# Designing a minibinder against a bacterial PEGA domain

One isoleucine stands out at this site. It sits in a target loop, where the starting binder reaches it from a strand and two helices. The target is a bacterial PEGA domain-containing protein, and the binder has 64 residues. Nothing here has been made or tested: structures and binding effects are all computed.

Target: MSGSYLSTSNPYFNDRYSFNTTISNLNSNYLPYGYGNGSITVWTNCGTDGNIKVYLNGTYIGKLTKYFINGIPNCGELGTLSVNKPEGIYKIEAKGNEYSWSGNIKISRDRCLIQGLQK

Starting binder: VPPPPGEYPMPGTFDLPKSEAGKIMREHREWLKENPELIEKYKGSSSYQAILFSIFLEERKARQ

In silico complex, binder last:
């Protein structure tokens, strides 16, 4: 079910049901070494390159099946890929059918990093 | 017109306090309604949403 819907041109949010990415933010586990958790919200404006698979430090964290064309989404908004992670620096990679994105990001305790994959 | 295939850098990374992100985003959406000329000016850029949010955040910071 998660991720099976395509985004519409709705500027606020597509009306398809939330997919698997929102569940990963429910973990309340904190690292035993005093690390704090932050979050990242990944989104795209690209509706023409299929589902976009997203990886942090080489580990698959989910896919984008929706897109936004009229503004950036809020943290955790439906249609984004939103996950909690221990604070730290991560290499993010994302791959659609023809396009890819990469870079380094910093996830910080009690903050939300909004990261666009834009064309 | 989509950009050419290949690997793209990721401009427009925004780091917001979780406790304030909703408020900031609501303010941004109202700001967009008040600034249609900026939307039109940047709409041709592949990163226009990030550009507009950057401008908004700078203005917000200056206003306190």
């Amino acid at each position: 079910m998660s991720g099976s819907y395509l985004s519409t041109s709705n500027p606020y949010f597509n009306d398809r049901y939330s997919f698997n990415t929102t569940i990963s933010n429910l973990n309340s586990n904190y690292l035993p070494y005093g690390y704090g958790n932050g979050s990242i919200t990944v989104w795209t404006n690209c509706g023409t390159d299929g589902n976009i698979k997203v990886y942090l430090n080489g580990t698959y964290i989910g896919k984008l099946t929706k897109y936004f064309i009229n503004g950036i989404p809020n943290c955790g908004e439906l249609g984004t890929l939103s996950v909690n992670k221990p604070e730290g620096i991560y290499k993010i990679e994302a791959k659609g059918n023809e396009y890819s994105w990469s870079g380094n990001i910093k996830i910080s305790r009690d903050r939300c990093l909004i990261q666009g994959l834009q064309k | 017109v989509p950009p050419p295939p290949g690997e793209y850098p990721m401009p427009g990374t925004f780091d917001l306090p979780k406790s304030e992100a909703g408020k900031i985003m609501r303010e941004h959406r109202e700001w967009l309604k008040e600034n249609p000329e900026l939307i039109e000016k940047y709409k041709g850029s592949s990163s226009y949403q990030a550009i507009l949010f950057s401008i908004f955040l700078e203005e917000r910071k200056a206003r306190q």

That isoleucine is the target's I72. Each trial mutates the binder and compares it with the current lead, initially the starting design. Mutations come in groups, so individual causes can only be inferred.

## The binder's opening loop and strand

With P3Y+E7Q+P17H+K18N, the predicted hold on the target loosens greatly, and no reliable pose emerges. In the lead, these positions touch the target's Y99, K119, S102, D110 and R111. Disturbing both ends of this extended segment may be too much.

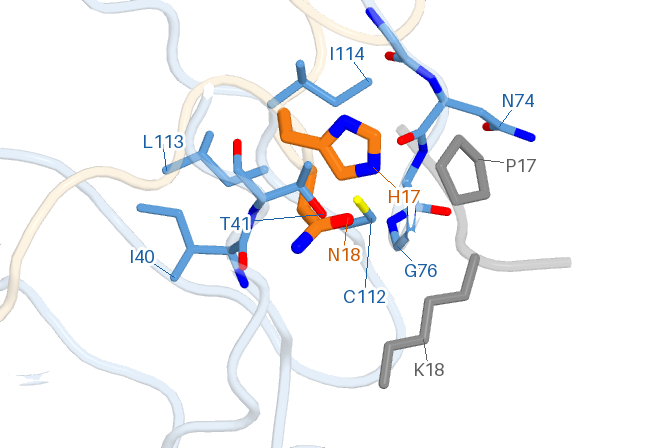
Binder mutations K18N and P17H, overlaid on the lead's pose near target C112 and L113, with old side chains gray, new ones orange and target residues blue. Here and below, any dashes link polar atoms that lie close in one sampled model; the text goes by what most predictions agree on, which may be fewer bonds.

P5I+R29F+Y48L on the target: probable severe impairment, again without a dependable pose. Phenylalanine cannot reproduce R29's salt bridge to target E77, nor leucine Y48's hydrogen bond to the target's I69 backbone.

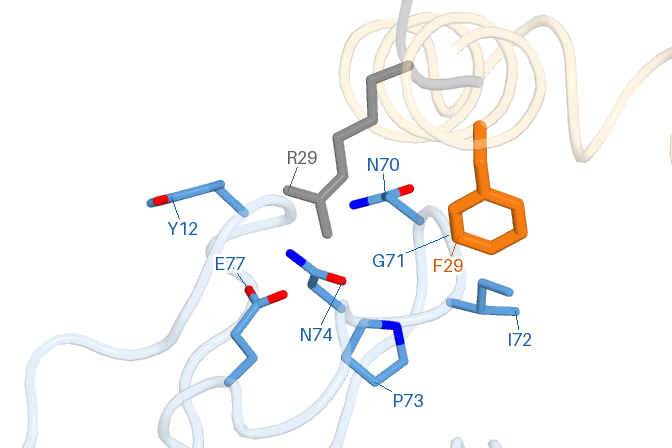
R29F, overlaid on the lead's pose near target I72 and E77.

My guess from the model is that G12Y+T13L+D15Y weakens binding greatly. The new side chains find packing on the target's F19, I105, K106 and L113, but the pose shifts. Position 13 loses its hydrogen bond to target Q115, and position 15 its salt bridge to R111. Extra bulk apparently cannot replace these polar pairings.

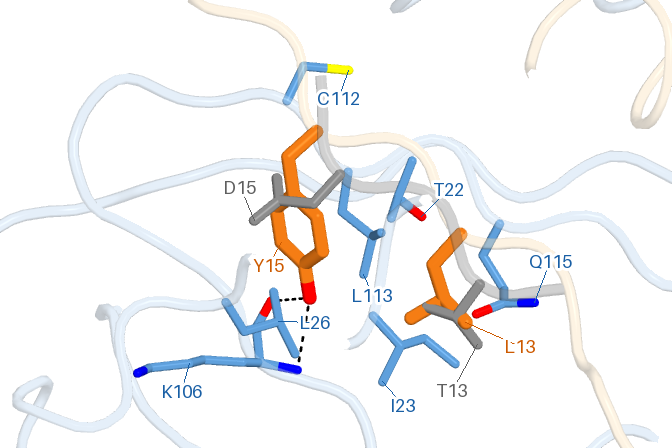
D15Y and T13L beside target K106, L113 and Q115.

With Y8M+S46R, the predicted hold tightens, and this becomes the current lead. Y8 offered backbone hydrogen bonds to target S100 and S102. M8 keeps the first and packs against Y99, W101 and K119, plausibly because flexible methionine fits among aromatic rings. R46 still touches target K119 but gives up a backbone bond to N45.

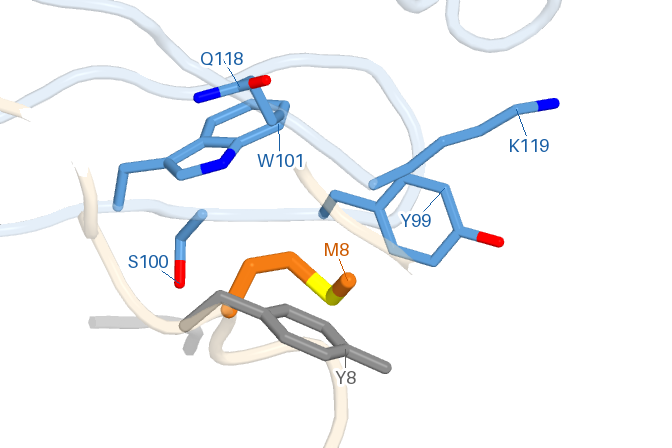
Y8M beside target Y99, W101 and K119.

L16Q+G22L+F53Y on the target: probable severe impairment. Q16 keeps its backbone pairing with target C112 and adds a hydrogen bond to N74, while Y53 still rests on I72. Binder M10 and D15 lose some packing, but the contacts hardly explain so large a drop.

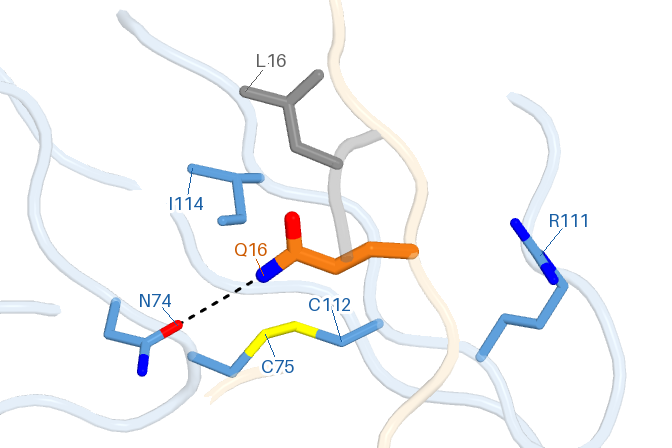
L16Q beside target N74, C112 and I114.

I expect E7S+M10I+H28Y to weaken binding. M10 reaches the target's I92, W101, S102, Q115 and L117; the shorter, branched isoleucine misses I92 and L117, suggesting that reach matters here. Binder G6 also loses its backbone bond to target S100, and Y28, like H28, finds no lasting contact.

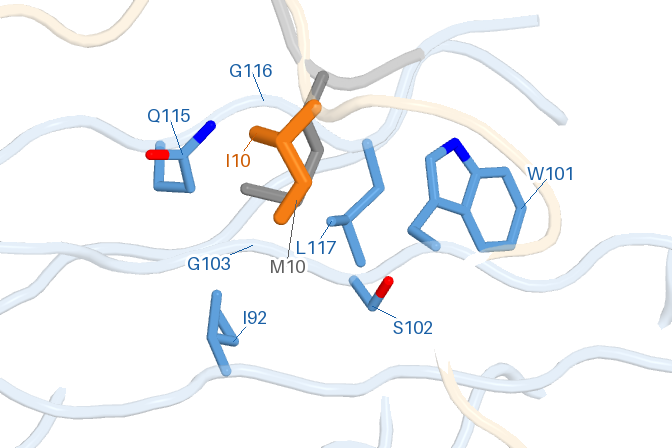
M10I beside target I92, W101 and L117.

## The strand and the helices around target I72

With T13N+Y48R+A50I, the modelled hold tightens, giving a new lead. N13 preserves the hydrogen bond to target Q115, and R48 the one to the I69 backbone. I50 packs on target Q118, which alanine only grazed, and binder P11 settles against G116 and L117. Adding packing while keeping polar bonds may explain the gain.

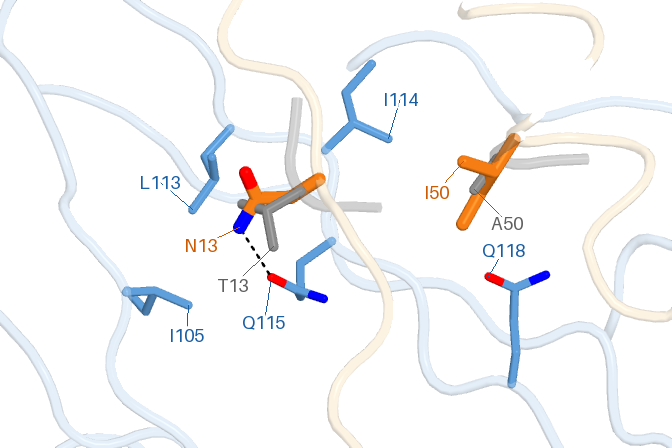
T13N and A50I beside target L113, Q115 and Q118.

N13S+F14W+D15E+R29H on the target: probable severe impairment, with a shifted pose. W14 still meets target I72, but two salt bridges disappear. E15 bonds to target S108 instead of pairing with R111, and H29 no longer pairs with E77. Keeping the charge at position 15 does not guarantee keeping the geometry.

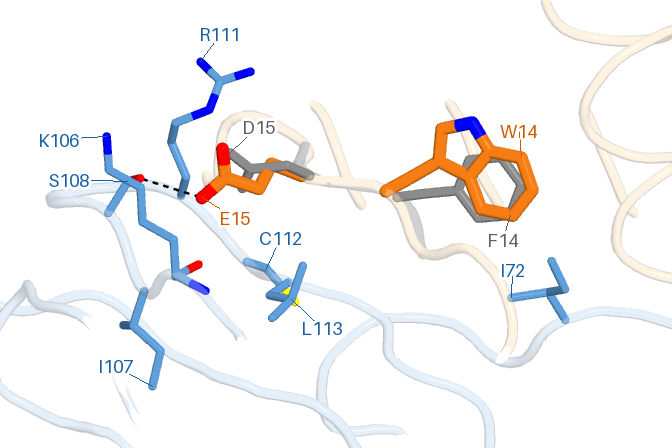
D15E and F14W beside target I72, S108 and R111.

My prediction is that L16P+S47F+R48P+Q49N weakens binding greatly; no credible pose remains. Proline lacks the backbone NH used in strand pairing, so P16 probably disrupts the link to target C112. P48 also removes the side chain that bonded to target I69.

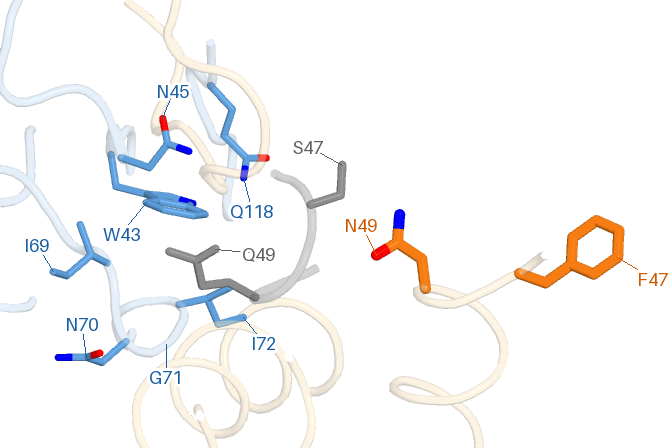
Q49N and S47F, overlaid on the lead's pose near target W43, I69 and Q118.

With P2N+P11E+H28Y+Q49L, the predicted hold tightens, and all four carry forward. L49 trades glutamine's hydrogen bonds to the target backbone for packing across W43, I69, N70 and G71, a patch that plausibly suits leucine. Y28, idle in its earlier trial, now packs on target G71 and I72 and bonds to the I72 backbone. E11 sheds proline's packing, and N2 makes no lasting contact.

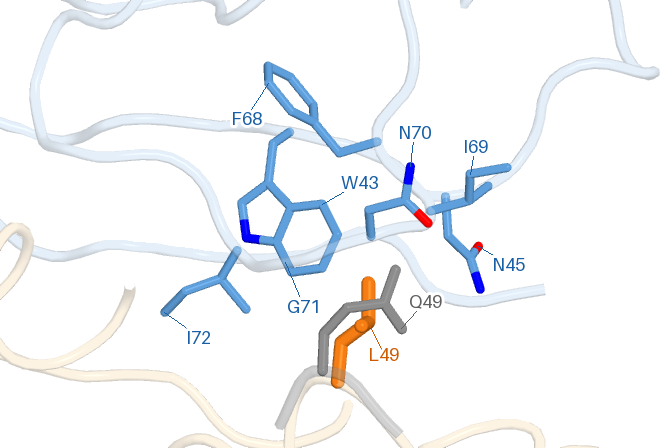
Q49L beside target W43, I69, N70 and G71.

## The strand pairing with target C112 and I114

F14R+D15E on the target: probable severe impairment, with no trustworthy pose. Arginine puts a charge where phenylalanine covered the target's nonpolar I72, and glutamate again lengthens the acid that paired with R111. Either could be responsible.

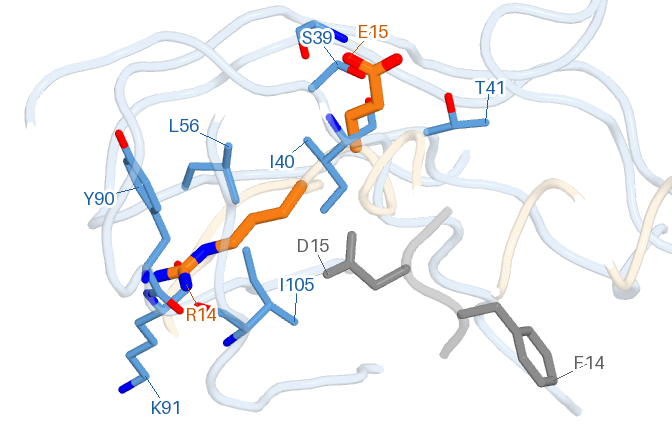
F14R and D15E, overlaid on the lead's pose, with target S39, I40 and I105 drawn.

I expect F14V+L16D to weaken binding greatly, and the model finds no convincing pose. Valine may be too short to reach target I72, while aspartate brings a charge where leucine lay against I114.

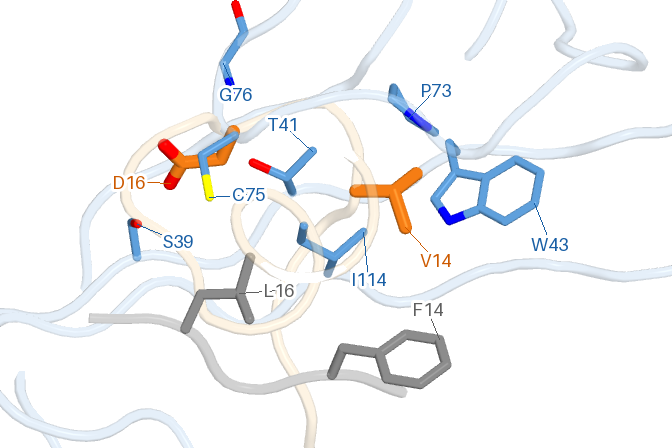
F14V and L16D, overlaid on the lead's pose near target W43, C75 and I114.

## The flanking loops and helices

With G6L+P17D+A21Q+L49I, the predicted hold loosens greatly and the pose becomes uncertain. In the lead, G6 pairs with the target's S100 backbone, P17 rests on R111, and L49 lies against W43. Replacing glycine and proline may alter the backbone's shape, but the cause is unresolved.

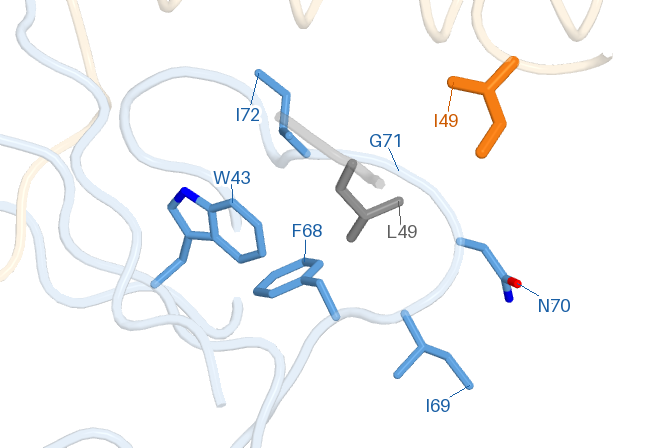
L49I, overlaid on the lead's pose near target W43 and I69.

A21L+R48E on the target: probably a wash, so the lead stays. L21 gains packing on target C75, while E48 loses the bond to I69 and binder F14 and L16 lose packing. The changes may cancel, or these contacts may be individually dispensable.

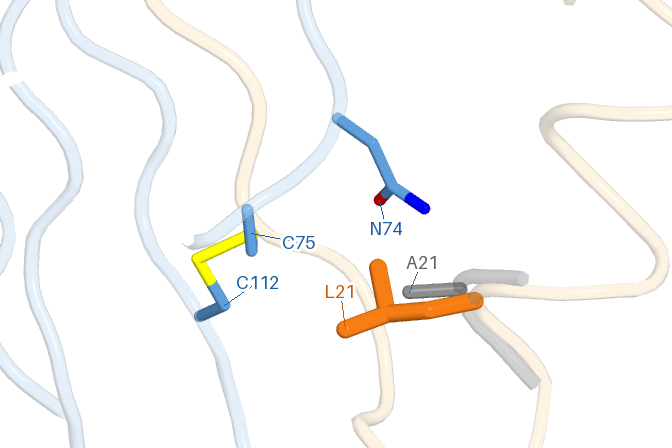
A21L beside target N74 and C75.

My guess from the model is that E7S+N13T+D15P+Y28H weakens binding greatly, leaving no reliable pose. Threonine 13 and histidine 28 both served in earlier leads, so suspicion falls on P15, which removes the acid facing target R111 and constrains the strand.

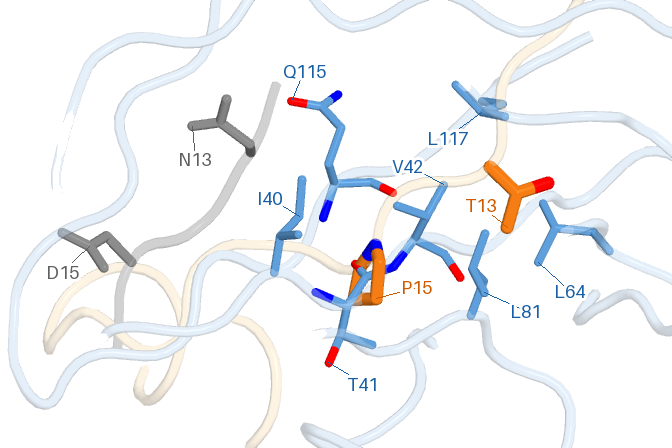
D15P and N13T, overlaid on the lead's pose, with target Q115 and L117 drawn.

With M8L+K18A+Y28H+L49Q, the predicted hold is about unchanged, and the lead is retained. L8 reproduces methionine's contacts. A18 keeps its backbone bond to target D110 but loses lysine's bond to N84. H28 loses contact, while Q49 again bonds to the target backbone. Y28 and L49 therefore seem replaceable, despite arriving with an improvement.

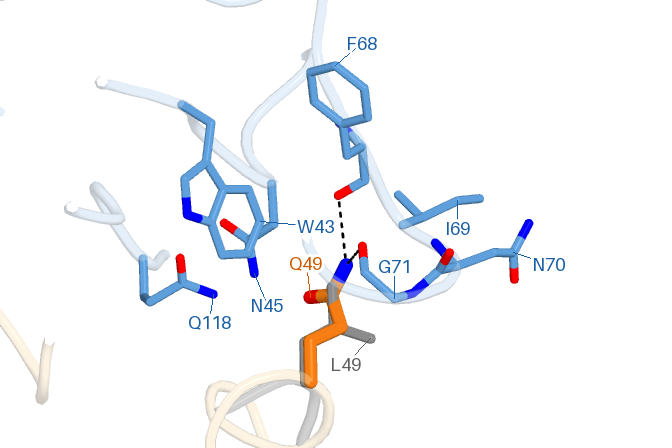
L49Q beside target W43, F68 and G71.

L16F+R29P+R48K on the target: probable severe impairment, without a dependable pose. P29 removes the salt bridge to target E77 and probably distorts the binder's first helix. Phenylalanine may also crowd the space beside target I114.

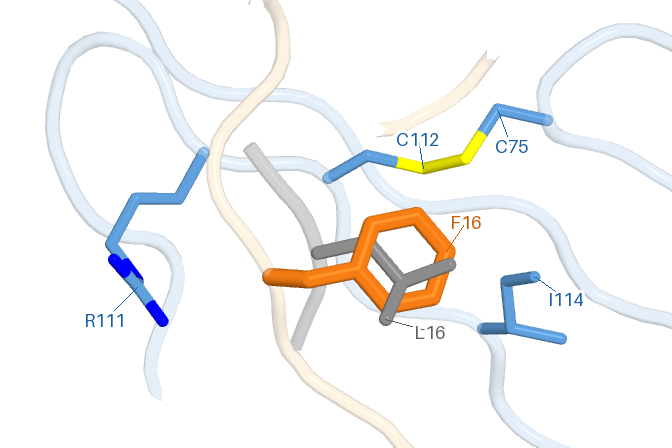
L16F beside target C112 and I114.

## What this target wants

The best design is the lead formed by P2N+P11E+H28Y+Q49L, which also carries Y8M+S46R and T13N+Y48R+A50I. It is predicted to bind far better than the start, with a confidently modelled interface.

Final binder: VNPPPGEMPMEGNFDLPKSEAGKIMREYREWLKENPELIEKYKGSRSRLIILFSIFLEERKARQ

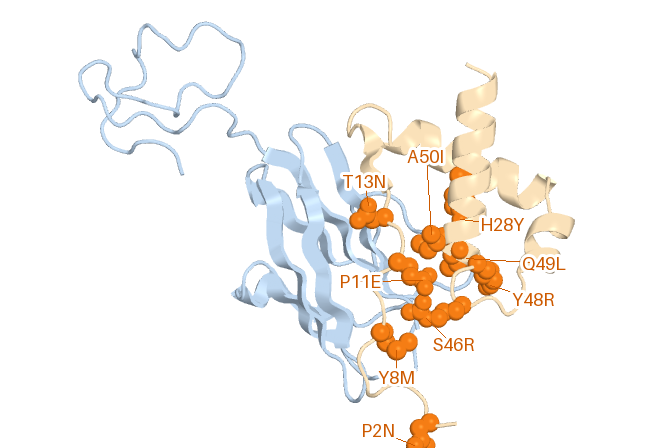
The final complex, with the target pale blue, the binder pale orange and side chains that differ from the start shown as orange spheres.

The predictions favor an intact binder strand paired with the target's C112 and I114 backbone. It carries phenylalanine at 14 toward I72, aspartate at 15 toward R111, and leucine at 16 against I114. Every trial altering these three positions fares much worse, though none alters one alone.

In the binder's opening loop, they favor methionine or leucine at 8 against target Y99 and W101, methionine at 10 reaching I92 and L117, and asparagine or threonine at 13 bonding to Q115. In the helices, they favor arginine at 29 for target E77 and nonpolar residues at 25, 50 and 53 against I72 and Q118. Binder positions 28, 48 and 49 appear more tolerant, with 49 accepting leucine or glutamine beside target W43.

The models argue against new prolines in the strand or helices, charges at binder positions 14 and 16, and bulk gained at the cost of the salt bridges to target R111 and E77.